Designing a minibinder against a U-box protein

The target is a U-box domain-containing protein from the Pentapetalae, a group of flowering plants, and the sequence may cover only one of its domains. Its site is mostly helical, with small glycines and alanines lying among larger hydrophobic side chains, and a loop alongside.

Target sequence: MERNRENLAREGAVGGLIGYLSTAEIHKRSLAPMAMSAIENLLSVATAKDAIINHPSGVKAIVKMVFRVSDHQGSESAVNSLLLICSDSKSAREKAIVDGVLTQLLLLLQSQCNGRIKTKARMLLKLLRSMWNE

Starting binder, 74 residues: MTIYELIEEFFKEQNLSESEETENFAAFLSAFQYGGKAEGIPKEDLEEILKNALKLPTPEEKVRYLKEEFKKRQ

In silico complex, binder last:
């Protein structure tokens, strides 16, 4: 399993997944939650994590998945992914804020998503606030 | 129908486990972006190619197979 994630990262899966999630009609992409779950899994691979953070649209694609009007499938994977990359990358934190993550998190917290997701959303807000003055 | 719509419908028909779907989907997207040019492939041929790729045991083999099949049709 870990070897498969390493092989996928080497074969360019990050670029493909971000491309899929970056379409203008993300809410119509029926496998968007699966793509977001795949990105979350790849974050355990250091080279994939770096590729996601450095991709011109990578952080933005994840932020878009935090809150979708249609449903909350993929929201947990998006918040988990942001927790992982924002905890140790100032660049990722800055990109997430520029891409509107604070608004997305507030919308998610006001939605009918389950409490586990809301708890993780609050954790991410705390992380972003605590590191704001870096 | 867009290539993303074809892939989405393909995976809905395969009855794979969630983990199998996730890995195979990532592999297919890698092939389409990384050097695959699937534009213009007839739907029936594309479905057969995707079906054959699913039979391969590793993501590396699936990606390489898909890239070769796309290259043949350029």
């Amino acid at each position: 399993m870990e070897r498969n994630r390493e092989n996928l990262a080497r074969e360019g899966a990050v670029g493909g997944l971000i491309g899929y999630l970056s379409t203008a009609e993300i809410h119509k992409r029926s496998l968007a939650p699966m793509a977001m779950s795949a990105i979350e899994n790849l974050l355990s691979v250091a080279t994939a994590k770096d590729a996601i953070i450095n991709h011109p649209s990578g952080v933005k694609a994840i932020v878009k998945m935090v809150f979708r009007v249609s449903d909350h499938q993929g929201s947990e994977s998006a918040v988990n992914s942001l927790l992982l990359i924002c905890s140790d990358s100032k660049s990722a934190r800055e990109k997430a804020i520029v891409d509107g993550v604070l608004t997305q998190l507030l919308l998610l917290l006001q939605s009918q998503c389950n409490g586990r997701i809301k708890t993780k959303a609050r954790m991410l807000l705390k992380l972003l606030r605590s590191m704001w003055n870096e | 129908m867009t290539i993303y719509e074809l892939i989405e419908e393909f995976f809905k028909e395969q009855n794979l486990s969630e983990s199998e779907e996730t890995e195979n989907f990532a592999a297919f997207l890698s092939a389409f972006q990384y050097g695959g040019k699937a534009e213009g492939i007839p739907k029936e041929d594309l479905e057969e190619i995707l079906k054959n790729a699913l039979k391969l045991p590793t993501p590396e083999e699936k990606v390489r197979y898909l890239k070769e099949e796309f290259k043949k049709r350029q």

All structures and effects on binding here are computed predictions, not laboratory measurements. Each step alters the template, meaning the best design so far, and its changes are dropped unless it becomes the new template. Changed residues always belong to the binder.

1. What does F25->L + A26->H + E60->D + K67->E do? In binder helix 2, F25 lies against target L17, Y20, L31, M34 and A35, and A26 against target L8 and L17. In helix 4, E60 is near target E11, while K67 has no steady partner. Result: The set is predicted to be very harmful. No reliable binding arrangement emerges. Shrinking F25 or crowding position 26 could be responsible.

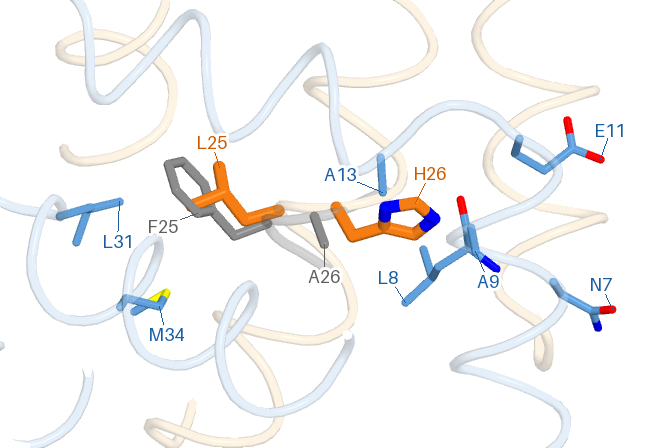
F25->L + A26->H overlaid on the template's pose near target L8, A13, L31 and M34, with old side chains gray, new ones orange and target residues blue. These views use one predicted model apiece and draw its polar contacts as dashes; the text goes by what most predictions agree on, which may be fewer bonds.

2. What about F25->Y alone, which adds a hydroxyl to the ring among those same target residues? Result: Binding is predicted to diminish sharply, and the binder cannot be placed with confidence. This largely nonpolar patch probably offers the hydroxyl neither room nor a partner.

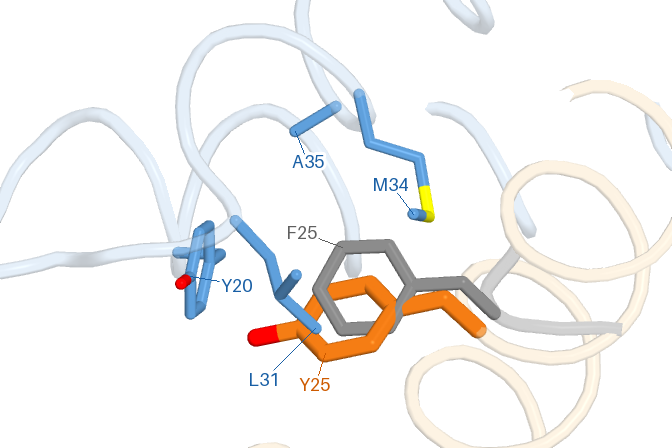
F25->Y overlaid on the template's pose, with target Y20, L31, M34 and A35.

3. How does E21->R fare, reversing the charge of a helix 2 residue that rests on target M34? Result: It is predicted to boost binding greatly, and becomes the template. Arginine rests on the same methionine, so the contacts do not explain the gain.

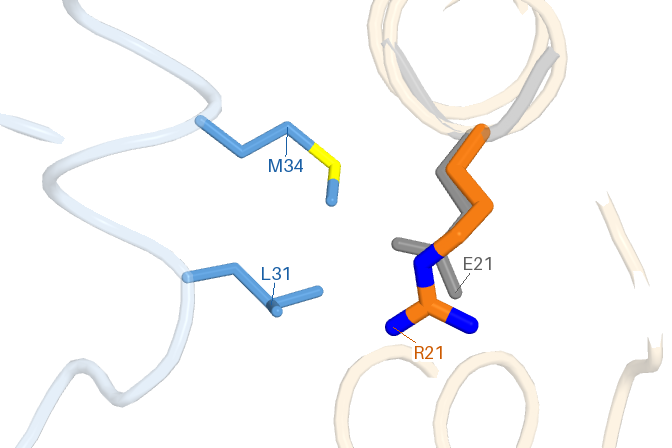
E21->R beside target L31 and M34.

4. What follows from L29->I + Y34->L? Both sit in helix 2, where L29 covers target G16, L17 and Y20, and Y34 grazes target E11 and G12. Result: The pair is predicted to be very harmful. I29 reaches only target G16, and L34 meets target E11. Binder Y4 and E23 lose their hydrogen bonds to the target. Isoleucine branches closer to the backbone than leucine and may fit this surface poorly, though the two effects are not separated.

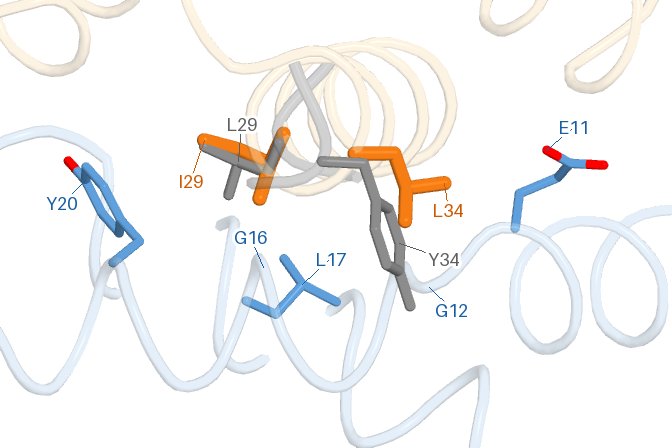
L29->I + Y34->L with target E11, G12, G16, L17 and Y20.

5. And L29->I + R64->E? The same leucine is replaced, along with a helix 4 arginine that has no steady target contact. Result: Predicted binding again diminishes greatly, this time without a dependable pose. The change shared with step 4 casts suspicion on isoleucine, without proving the case.

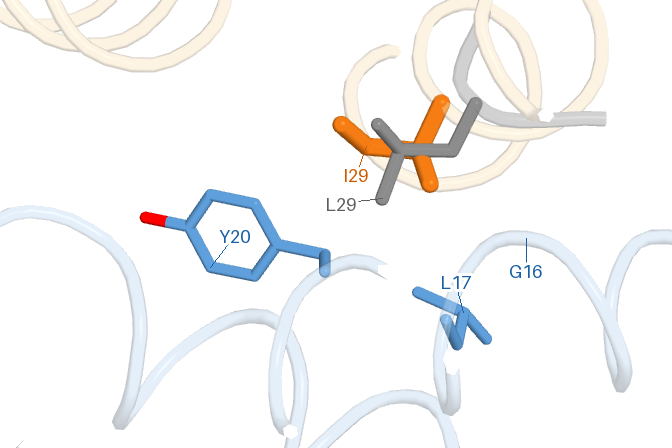
L29->I with target G16, L17 and Y20.

6. What happens to helix 2 with R21->F + E23->T + F25->V + L29->E? R21 touches target M34, E23 hydrogen-bonds to target N4, and F25 and L29 cover the patch around target Y20. Result: This is predicted to be highly harmful, leaving no trustworthy complex. A smaller side chain at 25 and a charge at 29 plausibly undermine hydrophobic packing.

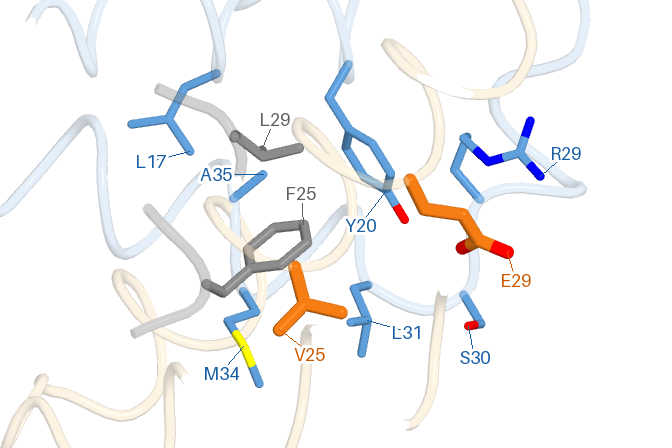
F25->V + L29->E overlaid on the template's pose, with target L17, Y20, L31 and M34.

7. What should we expect of F32->I + Q33->H + Y34->L + R64->E? In helix 2, Q33 lies over target G15 and G16, hydrogen-bonding to the latter's backbone, and Y34 skims target E11 and G12. F32 and R64 lack steady partners. Result: The combination is predicted to be helpful, and all four changes enter the template. H33 spans target G12, G15 and G16, L34 meets target L8 and G12, E64 brushes target R5, and I32 stays unengaged. Binder S30 gains a hydrogen bond to the backbone of target A9, while binder E23 and A26 let go of target N4 and L8, respectively. Glycines leave the backbone accessible, so closer coverage there may explain the gain, though no single change can claim it.

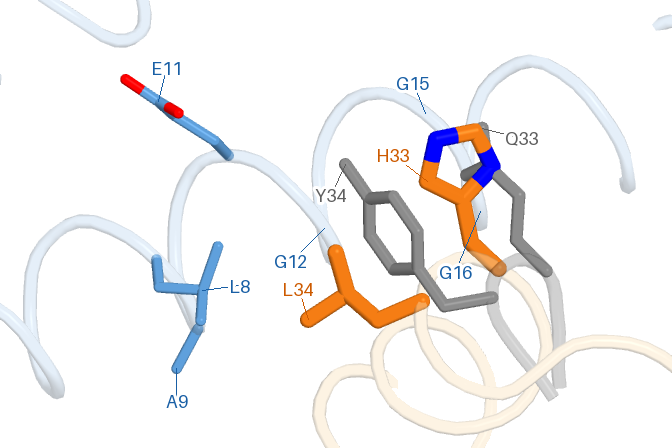
Q33->H + Y34->L with target L8, G12, G15 and G16.

8. How does helix 1 respond to Y4->H + F11->Y? Y4 touches target Y20, T23 and R29 and hydrogen-bonds to the backbone of that Y20, while F11 leans on target L31. Result: The pair is predicted to diminish binding severely, and the binder's placement becomes uncertain. Histidine may be too short for the hydrogen bond, or the added hydroxyl may sit badly beside leucine.

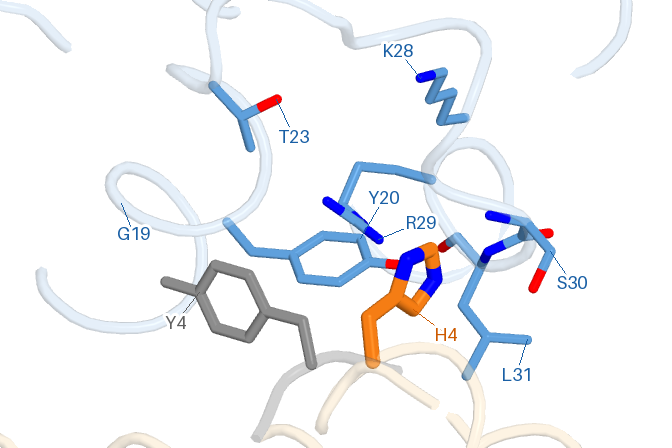
Y4->H overlaid on the template's pose, with target Y20, T23 and R29.

9. What comes of E5->P + E8->D + L34->R + K67->Y? In helix 1, E5 grazes target R29, while E8 forms a salt bridge with it, hydrogen-bonds to target Y20 and S30, and touches target L31. L34 covers target L8 and G12, and K67 just reaches target L8. Result: Together they are predicted to be very harmful. P5 meets target R29, and D8 keeps the polar bonds but loses packing against target Y20 and L31. Neither R34 nor Y67 holds a contact, and binder S30 loses its bond to target A9. Lost packing is a likely cause, and proline may also strain the helix.

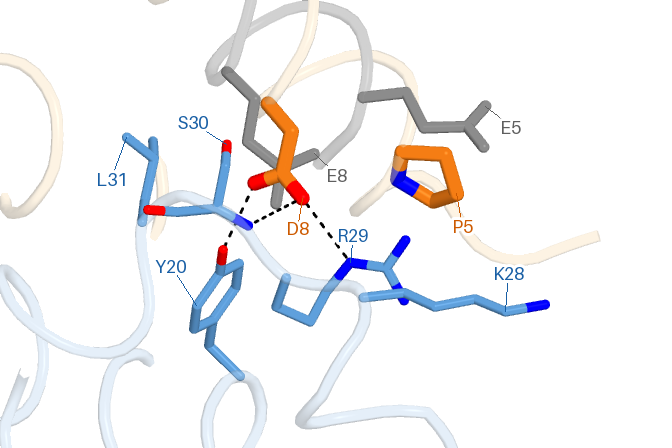
E5->P + E8->D with target Y20, R29, S30 and L31.

10. Where does L29->I + H33->K lead? L29 sits on target G16, L17 and Y20, and H33 on the target's glycines. Result: Binding is predicted to diminish greatly, with no settled pose. Isoleucine is again suspect, although a flexible, charged lysine may also cover the glycines less well than a flat ring.

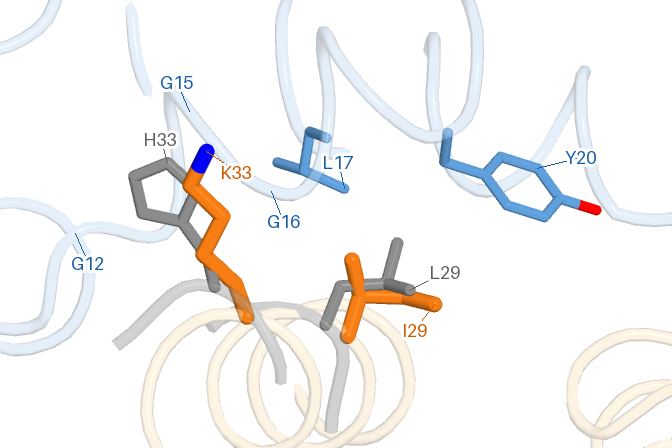
L29->I + H33->K with target G12, G15, G16, L17 and Y20.

11. What of Y4->S + L29->V, which shrinks two side chains that both touch target Y20? Result: These changes are predicted to be strongly harmful. No convincing complex forms, perhaps because the shorter residues leave that tyrosine poorly covered.

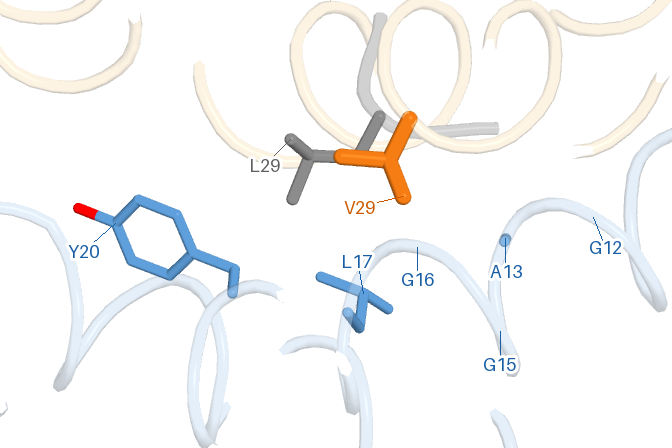
L29->V overlaid on the template's pose, with target G16, L17 and Y20.

12. What is the effect of E18->Q + N24->F, at two helix 2 positions with no steady target contact? Result: The pair is predicted to boost binding and joins the template. Q18 only brushes target M34, and F24 has no lasting partner. Binder F11 gains target M34, and binder T22 gains target S37. Binder E8 gains a hydrogen bond to target S30 but loses target Y20 and its packing against target R29. The benefit may be indirect, through a small adjustment in how the helices sit.

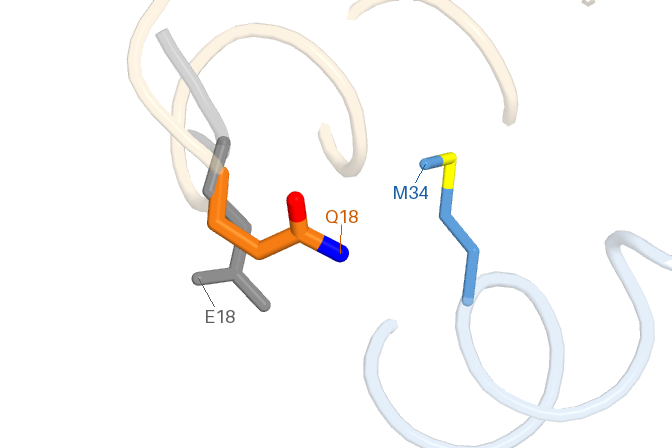
E18->Q beside target M34.

13. How does L34->D play out, putting an acid where leucine meets target L8 and G12? Result: This one change is predicted to be very harmful. D34 lies near the likewise negative target E11, while binder S30 and V63 lose contact with target G12 and A9, respectively. Charge repulsion and lost hydrophobic contact probably both contribute.

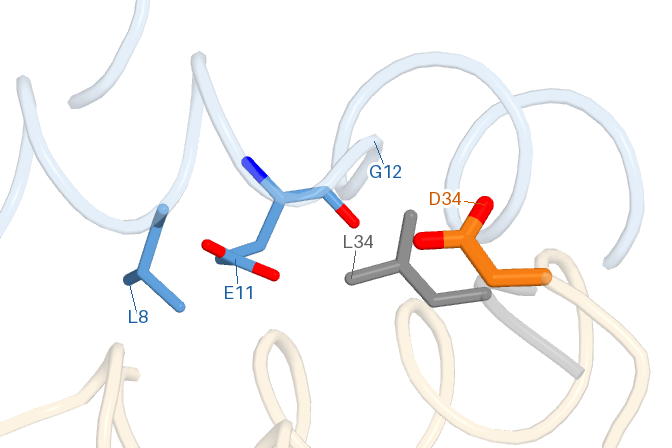
L34->D with target L8, E11 and G12.

14. What if four side chains grow, in Q18->R + F25->W + H33->Y + L34->Y? Q18 skims target M34, F25 nestles among target Y20, L31, M34 and A35, and H33 and L34 cover the target's glycines and L8. Result: Predicted binding diminishes steeply, and no pose is reliable. Tryptophan may overfill the space that phenylalanine occupies, consistent with step 2, but the other changes could matter too.

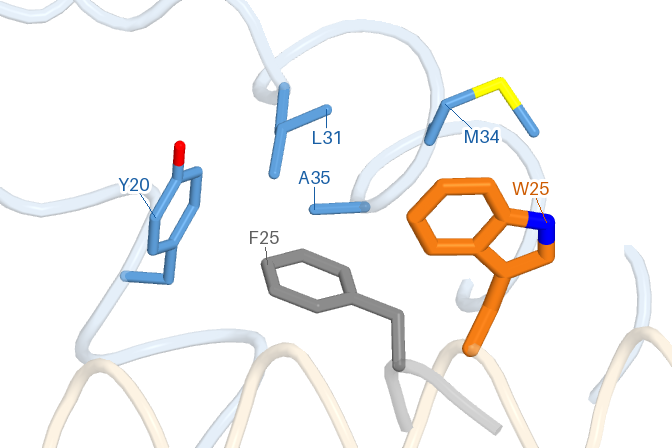
F25->W with target Y20, L31, M34 and A35.

15. What does S30->P + E60->T bring? Binder S30 lies against target G12 and A13 and hydrogen-bonds to the backbones of target A9 and A13. E60 touches target E6, a like charge. Result: The pair is predicted to be highly harmful, with no assured placement. Proline removes the hydroxyl and tends to disrupt helices, which probably outweighs any relief of repulsion.

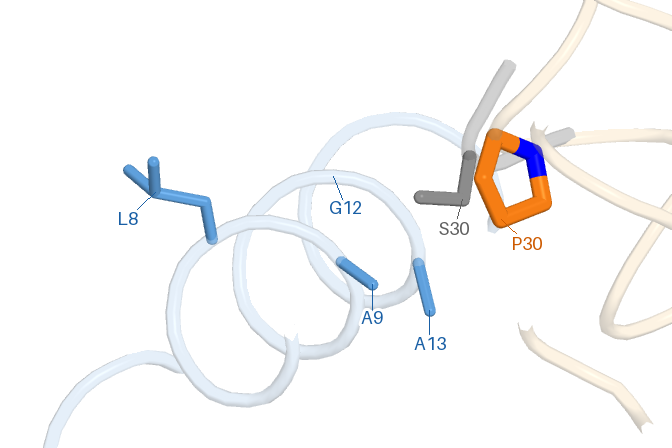
S30->P with target L8, A9, G12 and A13.

16. How about I7->Q + R21->N + L29->M + E60->D? I7, in helix 1, grazes target L31, while R21 meets target M34, L29 meets target G16, L17 and Y20, and E60 meets target E6. Result: The set is predicted to diminish binding greatly. There is no dependable pose to inspect, but giving up the arginine from step 3 and the leucine at 29 are both plausible costs.

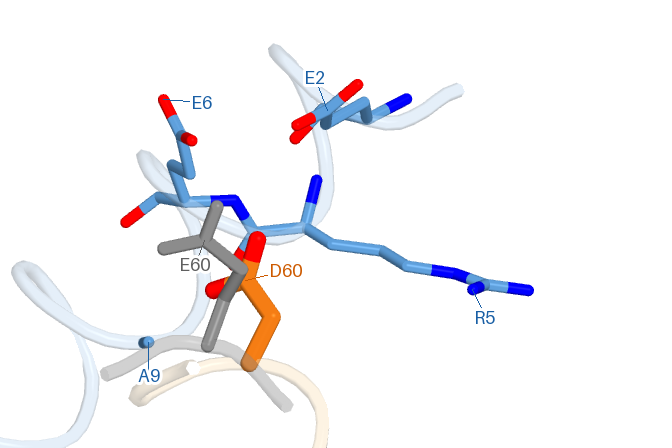
E60->D with target E2, R5, E6 and A9.

17. What happens with A26->W, where the helix 2 alanine lightly touches target A13, L17 and A38? Result: It is predicted to be very harmful. Tryptophan reaches target L8, A38, N41 and L42, but the binder shifts. Helix 1 gains contacts, while binder T22 loses target M34, S37 and A38. The large ring seems to make its contacts by pushing helix 2 out of its seat.

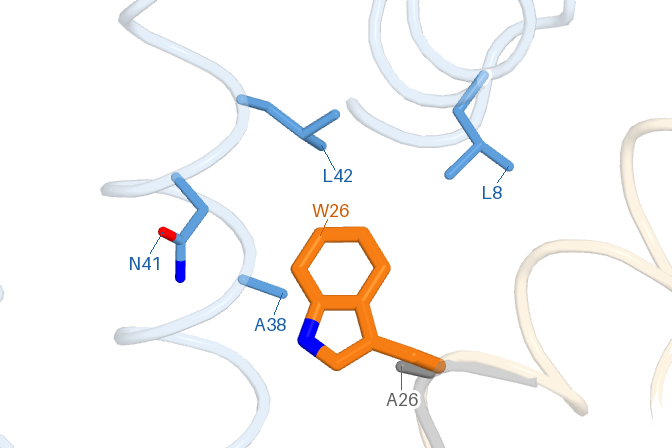
A26->W, with the old binder overlaid on the new pose, near target L8, A38, N41 and L42.

The best design is the template from step 12, carrying E18->Q + E21->R + N24->F + F32->I + Q33->H + Y34->L + R64->E. It is predicted to bind far better than the start, and its interface is modelled with confidence.

Final sequence: MTIYELIEEFFKEQNLSQSERTEFFAAFLSAIHLGGKAEGIPKEDLEEILKNALKLPTPEEKVEYLKEEFKKRQ

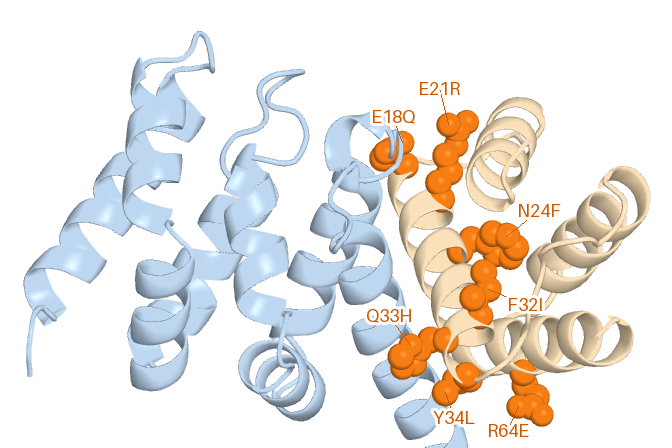
The whole final complex, with the target pale blue, the binder pale orange and side chains that differ from the start as orange spheres.

So what does this target want? The predictions favor a closely fitted helix 2, with phenylalanine at binder position 25 against target Y20, L31, M34 and A35, and leucine at 29 against target G16, L17 and Y20. Every replacement of that leucine fared badly, though always alongside other changes. They also favor a small residue at 26, serine at 30 to bond with the target backbone, and arginine over glutamate at 21. Histidine at 33 and leucine at 34, which arrived together, appear to suit the glycine-rich stretch. Binder Y4, E8, F11, T22 and V63 supply the surrounding contacts.

The clearest predicted liabilities, each tested alone, are an added hydroxyl at 25, a bulky ring at 26 and an acid at 34. Combined changes also argue against isoleucine or valine at 29, proline at 30 and a shorter side chain at 4.